Target, a Bsp6I family type II restriction endonuclease from Gammaproteobacteria: MTIANQLNNDDLRHILTAYHHWKILNQTLKKFASRTVNFPEAISEALVCYQLGYIWHNKVKIKTVGDATTLDGKLVEIKATSNFNSDLTSFSPDTKFDILIFARLNLVENKLYLYDLNLNFSQFQQLKVNNTQTILQQQQNGRRPRLRIIETMIIPNNLQPVAVMDLQNLANSLNVNLTQI

Starting nanobody, numbered sequentially along the chain: QVQLQESGGGLVQAGGSLTLSCAVSGLTSLNNVVGWFRQAPGKEREFVAAIKGLGGSTYYTDSVKGRFTISRDNAKNTVFLQMNSLKPEDTAVYYCAAAEVVEYGRYNRPDAYDYWGQGTQVTVSS

Predicted complex (target, then binder):
């Protein structure tokens, strides 16, 4: 039952098609505008859940806090950036999780680097967002905490990804026609 | 239908080397996992190593790191366990196991794997 609720190769085919269309959308926008569409949560969450074997809440229509669930019921929060060198990652005041995954897209390589930040929720809440406030303090005031995960956690600690997804290689392996709908 | 067949077990002196093979057929997910477990007499089955089908990420139990190497030849549909610097405590029946998907953090759990081989005996003499 739990395996049936996980993403499969056919789902991955659709996710990769959406990823390609998102890149084309941004290429088109860049011809005349400085603003682009951020890396969509629906794409980044689906890719993470496929790779790590999580139950994606949007696939199984779970209406609860968080993005995904482990097989033993732990809550997974997924954050992503398409800026490989720098992030400013926002969390809702209601954010709650057992596991925090960070997905770091390198657009030049077409590779998605997945990091387990090894933070329980209590440790996360104690992180400072500035010189005077913690995440907990901002959440208690209804604020949206923002972290620079790459600059403050990944680079300084030489944190290694738990997986690297070569999205072009995956698409090639699935014989994905990126113009099909 | 998924099928697993181990080979390469045998008797070897301590300090020696041995290569186990697992012929794998019927796996369809790009995100599949093949692993090796072992069971010594009177002990529970324990995790040794695992490898993912795509990307080739590998995982090892601490007692074998630096001595054992798991690898995969997708053209031959075969997973290998190269065992070097063997010790008498490595003596066990070695099992190949597979699943179409294994959740991150569960690679060392026997219950995460749906398909199992019949096992091959490895005996390390002192």
């Amino acid at each position: 039952m739990t395996i049936a609720n996980q993403l499969n190769n056919d789902d991955l085919r659709h996710i990769l098609t959406a990823y390609h269309h998102w890149k084309i959308l941004n290429q088109t926008l860049k011809k005349f505008a400085s603003r682009t569409v951020n890396f969509p949560e629906a794409i980044s969450e689906a890719l993470v859940c496929y790779q790590l074997g999580y139950i994606w809440h949007n696939k199984v229509k779970i209406k609860t806090v968080g993005d995904a669930t482990t097989l033993d019921g732990k809550l997974v929060e997924i954050k992503a950036t398409s800026n490989f060198n720098s992030d400013l990652t926002s969390f809702s005041p209601d954010t709650k999780f057992d596991i925090l995954i960070f997905a770091r897209l390198n657009l030049v390589e077409n590779k998605l680097y997945l990091y387990d930040l090894n933070l329980n929720f209590s440790q996360f809440q104690q992180l400072k967002v500035n010189n005077t406030q913690t995440i907990l303090q901002q959440q208690q005031n209804g604020r949206r905490p923002r972290l620079r995960i790459i600059e403050t956690m990944i680079i300084p600690n030489n944190l290694q990804p738990v997986a690297v997804m070569d999205l072009q290689n995956l698409a090639n392996s699935l014989n994905v026609n990126l113009t099909q709908i | 239908q998924v099928q697993l067949q181990e080979s390469g077990g045998g008797l070897v002196q301590a300090g020696g080397s041995l290569t186990l093979s697992c012929a794998v057929s019927g796996l369809t997910s790009l995100n599949n996992v093949v692993g090796w477990f072992r069971q010594a007499p009177g002990k529970e089955r324990e995790f040794v190593a695992a490898i993912k089908g795509l990307g080739g990420s590998t995982y090892y139990t601490d007692s074998v790191k630096g001595r054992f190497t798991i690898s995969r030849d997708n053209a031959k549909n075969t997973v290998f366990l190269q065992m070097n610097s063997l010790k008498p405590e490595d003596t066990a029946v070695y099992y190949c196991a597979a699943a179409e998907v294994v959740e991150y953090g569960r690679y060392n759990r026997p219950d995460a794997y749906d398909y199992w081989g019949q096992g091959t005996q490895v005996t390390v003499s002192s």

All structures and outcomes here come from computation, not measurement.

## Round 1

Q: Were the binder to carry Leu30Lys/Tyr59Lys, how would it fare against the starting design, our first incumbent?

A: It is predicted to fare far worse, with no reliable pose. In CDR1, Leu30 packs against target Ser173 and Leu174, while Tyr59 in CDR2 only grazes target Val162. A charge may suit the greasy patch near Leu174 poorly, but either swap could be responsible.

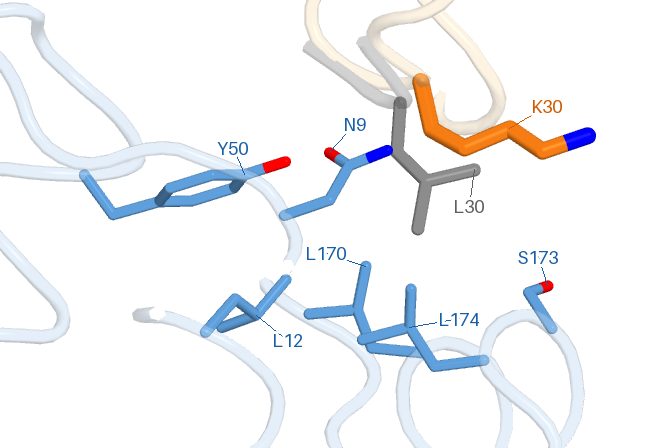
Leu30Lys on the earlier pose near target Asn9, Ser173 and Leu174, with the old side chain gray, the new orange and target residues blue. Only one of the repeated predictions is pictured each time, with dashes for its possible hydrogen bonds; some don't hold up in repeat predictions, and the text doesn't count them.

## Round 2

Q: Does Leu30Ser/Asn31Leu leave the target bound more firmly than the incumbent does?

A: No, the prediction is much weaker binding, with uncertain placement. Binder Asn31 hydrogen-bonds to the backbone of target Tyr50 and Gln51, which a leucine side chain cannot do. Serine at 30 also offers less hydrophobic surface, so both swaps are suspects.

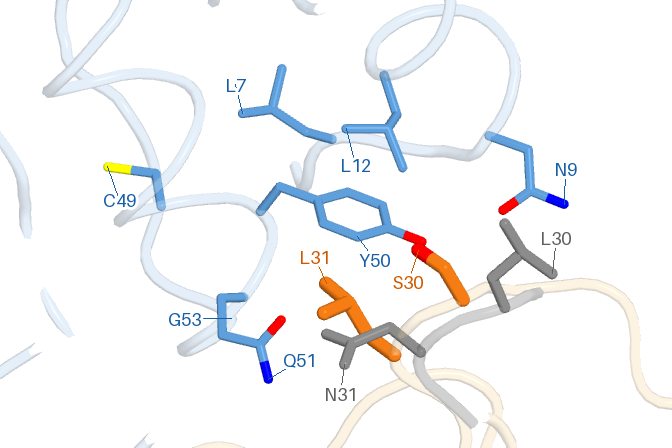
Leu30Ser/Asn31Leu on the earlier pose near target Asn9, Tyr50 and Gln51.

## Round 3

Q: Compared with the incumbent, does Asn31Ala/Glu103Leu/Tyr104Asn improve binding?

A: No, predicted binding declines sharply, and no dependable complex emerges. In CDR3, Glu103 lies against target Gly53, Tyr54, Thr70 and Leu71, hydrogen-bonding to the Leu71 backbone. Binder Tyr104 packs against target Leu52, Asp116 and Val162. Changing both along with Asn31 plausibly removes too much support.

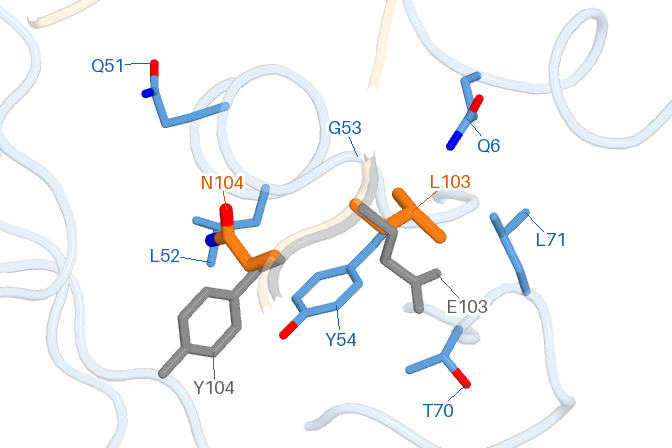
Glu103Leu/Tyr104Asn on the earlier pose near target Leu52, Tyr54 and Leu71.

## Round 4

Q: If Tyr104Arg were the only difference from the incumbent, would binding stay the same?

A: No, it is expected to drop steeply, leaving the pose unresolved. Binder Tyr104 hydrogen-bonds to target Asp116, and arginine might seem a natural partner for that acid. However, it probably cannot replace the flat ring against hydrophobic Leu52 and Val162 on the target.

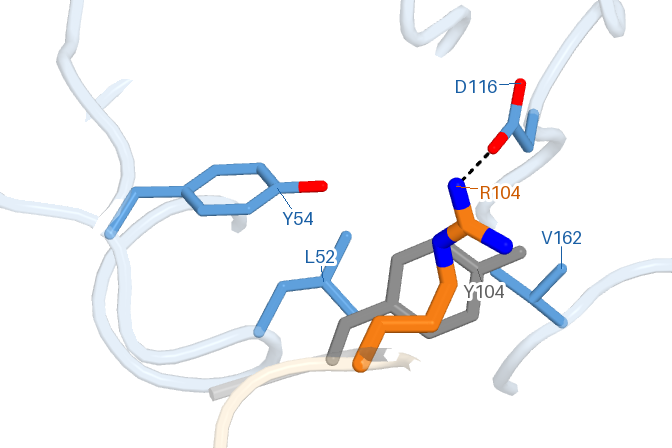
Tyr104Arg beside target Leu52, Asp116 and Val162.

## Round 5

Q: How would Ser29Thr/Val101Ile change engagement with the target?

A: Modelled engagement weakens greatly, with no convincing pose. Binder Ser29 brushes target Asn9 and Tyr50, and binder Val101 rests against target Gln6. Each swap adds just one carbon, so crowding is conceivable, but the contacts do not explain so large a loss.

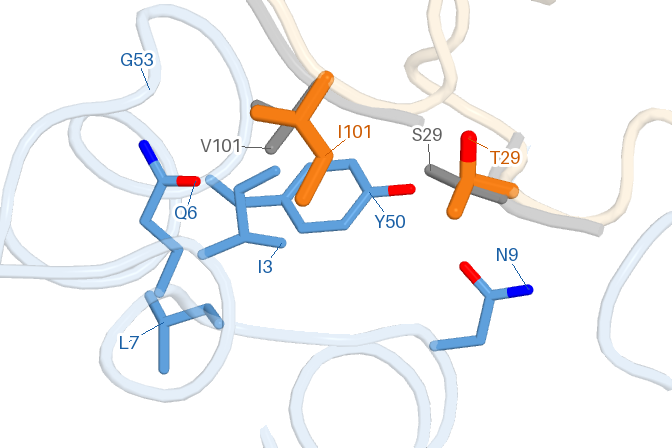
Ser29Thr/Val101Ile near target Gln6, Asn9 and Tyr50.

## Round 6

Q: Were the binder to carry Val101Asn/Glu103Leu/Arg106Thr, how would it compare with the incumbent?

A: It is predicted to do far worse, without a settled placement. Leucine removes the like-charge pairing of binder Glu103 with target Asp72, but cannot make its side-chain hydrogen bond to target Leu71. Shortening binder Arg106, which also leans on Leu71, or making position 101 polar may contribute too.

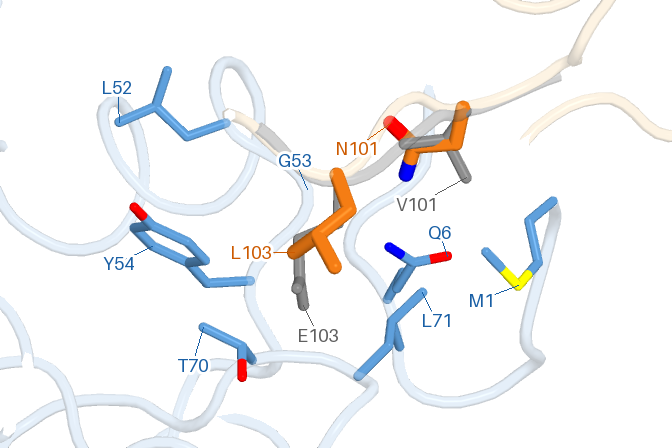
Val101Asn/Glu103Leu near target Gln6, Tyr54 and Leu71.

## Round 7

Q: Does Ser29Arg/Val34Thr/Leu54Val hold the target more firmly than the incumbent?

A: Yes, more firmly by prediction, and it becomes the incumbent. Where serine made slight contact, Arg29 packs against target Tyr50 and hydrogen-bonds to the backbone of target Leu7 and Tyr50. Binder Val54 keeps leucine's contact with target Leu170, and position 34 makes no steady contact. Elsewhere, binder Glu100 and Val101 gain packing against target Ile3. Arginine's reach is a plausible cause, though this round does not isolate it.

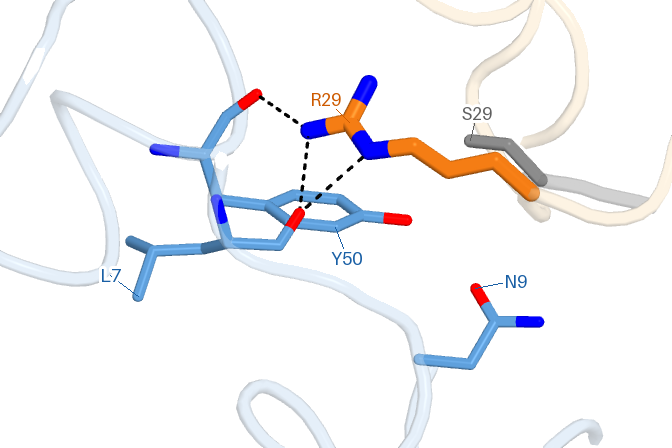
Ser29Arg beside target Leu7, Asn9 and Tyr50.

## Round 8

Q: Relative to the incumbent, does Val54Ile/Glu100Ile improve binding?

A: No, computed binding falls drastically, and the pose becomes doubtful. Binder Val54 touches target Leu170, and binder Glu100 touches target Ile3. Isoleucine looks reasonable beside both hydrophobic partners, so the contacts leave this result unexplained.

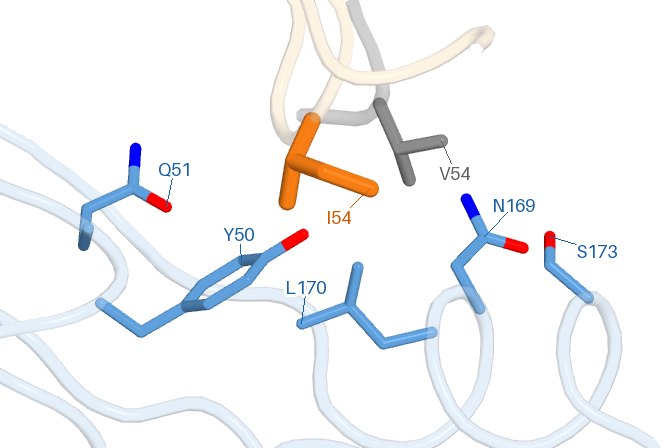
Val54Ile on the earlier pose near target Asn169, Leu170 and Ser173.

## Round 9

Q: If Val101Gly/Glu103Asp were the only difference from the incumbent, would binding hold steady?

A: No, a large decrease is predicted, with no trustworthy arrangement. Glycine has no side chain to fill Val101's place against target Ile3 and Gln6. Aspartate keeps the charge near target Asp72 but may be too short to reach the target's Leu71 backbone. Either could matter.

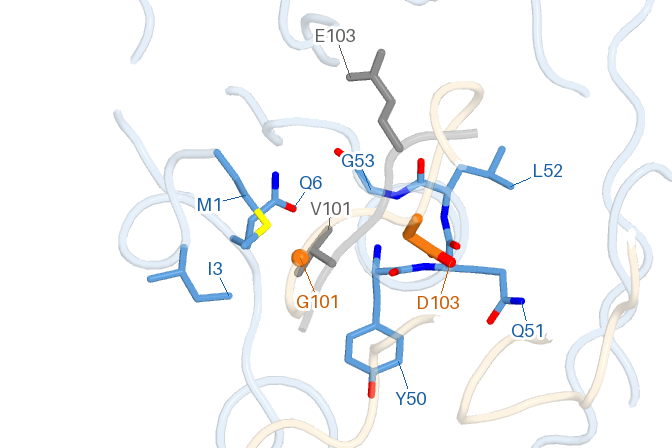
Val101Gly/Glu103Asp on the earlier pose near target Ile3, Gln6 and Gly53.

## Round 10

Q: How would Lys52Ser alter engagement with the target?

A: It strengthens predicted engagement, and the swap is carried forward. Binder Lys52 hydrogen-bonds to the backbone of target Gln51, whereas serine only skims that residue. Binder Asn31 also loses a hydrogen bond to Gln51. These losses do not explain the gain, though a small neutral residue may be easier to accommodate here.

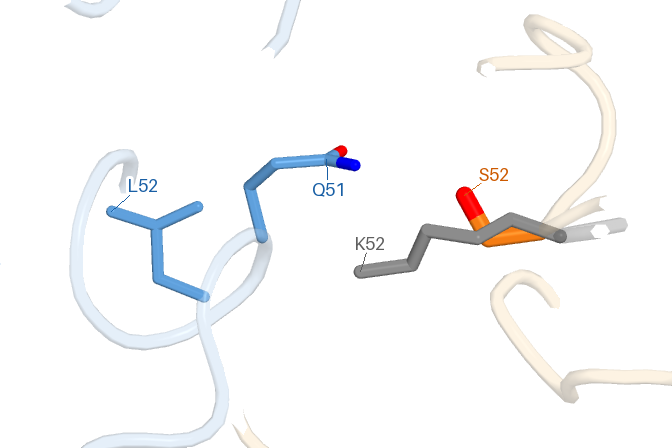
Lys52Ser beside target Gln51 and Leu52.

## Round 11

Q: Were the binder to carry Tyr59Val/Val101Ile/Tyr104Arg, how would it fare against the incumbent?

A: The prediction is far worse, with no clear docking position. Binder Tyr59 now hydrogen-bonds to the backbone of target Val162, which valine's side chain cannot do. Tyr104Arg was already damaging alone in round 4 and may suffice here, leaving the other swaps' effects unknown.

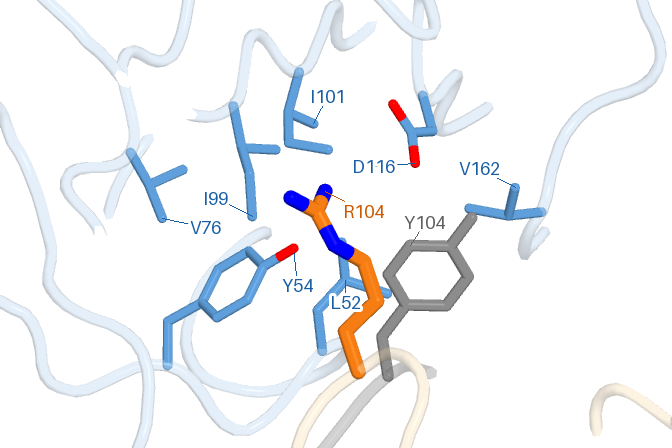
Tyr104Arg on the earlier pose near target Leu52, Asp116 and Val162.

## Round 12

Q: Does Val54Phe/Thr58Ile leave the target more firmly bound than the incumbent does?

A: Yes, modelled binding is firmer, making this the new incumbent. Valine reached only target Leu170, while Phe54 spreads across Asn169, Leu170 and Ser173 on that helix. Binder Gly56 gains a backbone hydrogen bond with target Val164, and binder Ser57 bonds to target Gln51, although binder Leu30 loses touch with Ser173. Position 58 makes no steady contact, so the ring seems the likelier contributor.

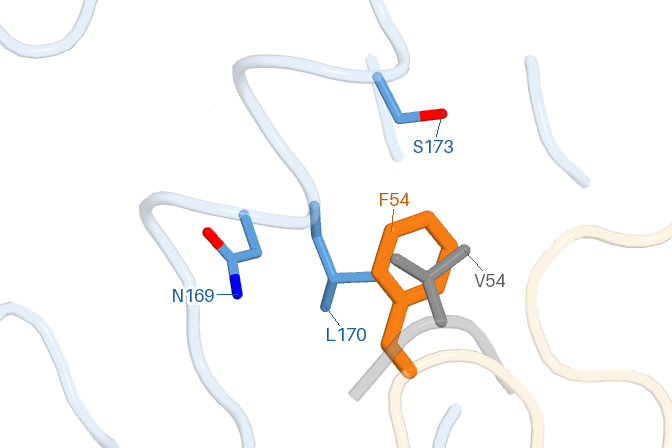
Val54Phe beside target Asn169, Leu170 and Ser173.

## Round 13

Q: Compared with the incumbent, does Arg29Phe/Ser52Lys improve binding?

A: No, predicted binding declines greatly. Phe29 packs against target Asn9, Leu12 and Leu174 but gives up arginine's hydrogen bonds. Binder Ser52 by now hydrogen-bonds to target Gln51, whereas lysine merely rests against it. Backbone bonds from binder Asn31 to target Tyr50 and binder Gly56 to target Val164 also vanish. The new packing apparently cannot offset these losses.

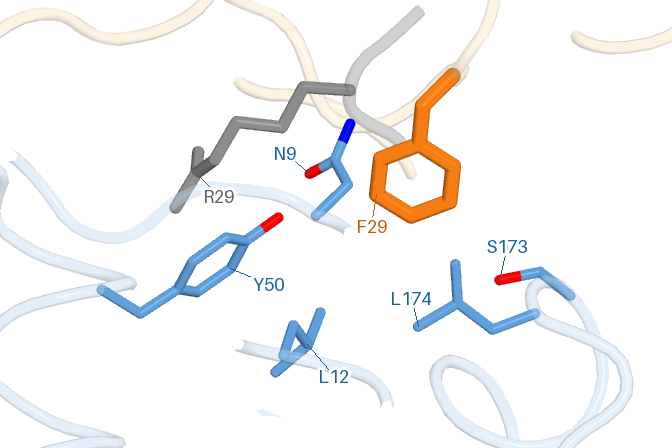
Arg29Phe near target Asn9, Leu12 and Leu174, with the old binder laid onto the new pose.

## Round 14

Q: If Arg29Gln were the only difference from the incumbent, would binding remain the same?

A: No, it is expected to decrease. Gln29 packs against target Ile3 and Asn8 and hydrogen-bonds to the target's Asn9 backbone, abandoning Leu7 and Tyr50. Extra packing by binder Leu30 and Glu103 does not compensate. This lone swap suggests that arginine's length and hydrogen-bond donors suit the site.

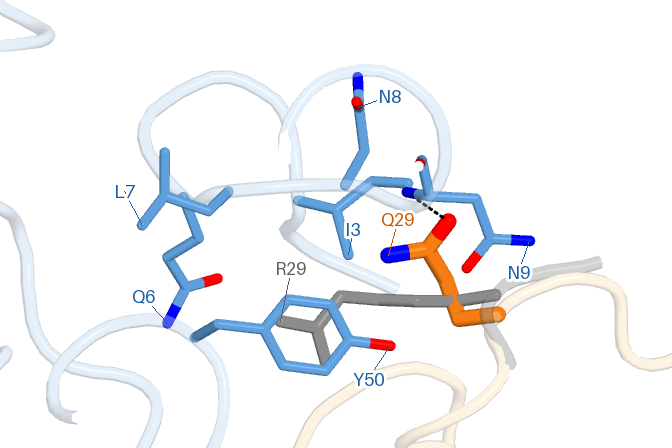
Arg29Gln near target Ile3, Leu7, Asn9 and Tyr50.

## Round 15

Q: How would Leu30Ile/Tyr104Phe change engagement with the target?

A: Predicted engagement is about unchanged, so the incumbent stays. Ile30 preserves leucine's contacts with target Asn9 and Leu174. Phe104 keeps tyrosine's packing and its backbone bond with target Leu52, but loses the hydrogen bond to target Asp116. Binder Asn31 also loses its backbone bond to target Tyr50. The ring at 104 seems to matter more than the hydroxyl.

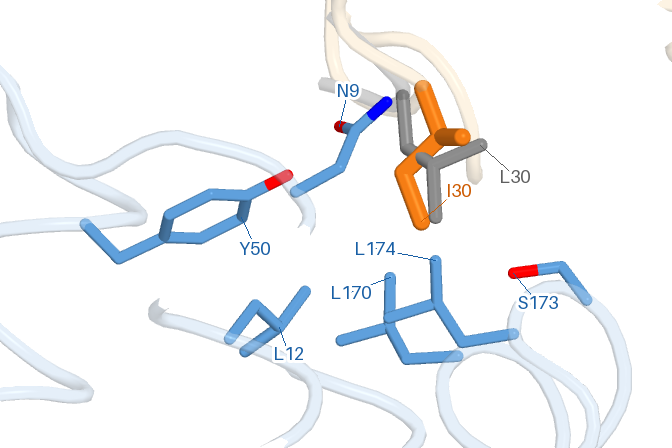
Leu30Ile near target Asn9, Leu12 and Leu174.

## What the predictions favor

The best design, from round 12, carries Ser29Arg/Val34Thr/Lys52Ser/Leu54Phe/Thr58Ile and is predicted to bind far better than the start: QVQLQESGGGLVQAGGSLTLSCAVSGLTRLNNVTGWFRQAPGKEREFVAAISGFGGSIYYTDSVKGRFTISRDNAKNTVFLQMNSLKPEDTAVYYCAAAEVVEYGRYNRPDAYDYWGQGTQVTVSS

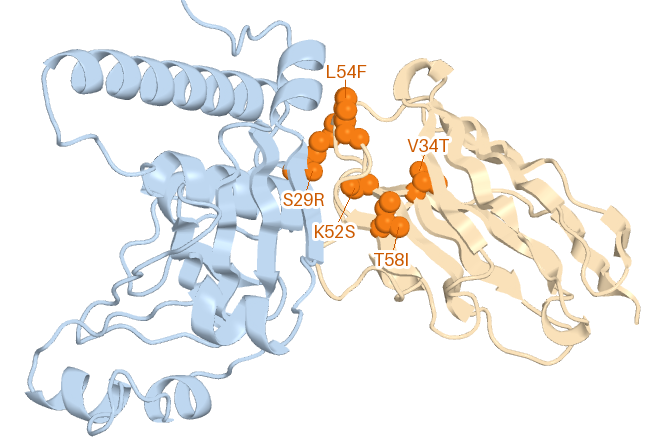
The final complex, target pale blue and binder pale orange, with side chains that differ from the start as orange spheres.

In CDR1, the predictions favor arginine at 29 to reach the target's Leu7 and Tyr50 backbone, leucine or isoleucine at 30 against target Leu174, and polar Asn31 beside target Tyr50 and Gln51. In CDR2, they favor small Ser52 near target Gln51 and, probably, an aromatic at 54 over target Leu170, with Tyr59 bonding to target Val162.

In CDR3, they favor an aromatic at 104 against target Leu52 and Val162. Glu100 and Val101 near target Ile3, and Glu103 and Arg106 near target Leu71, are best retained, although none was changed alone.

The clearest choices to avoid are glutamine at binder position 29, lysine at 52 and arginine at 104. Charged or small polar residues at 30 and nonpolar ones at 31 also look risky, but were tried only alongside other swaps.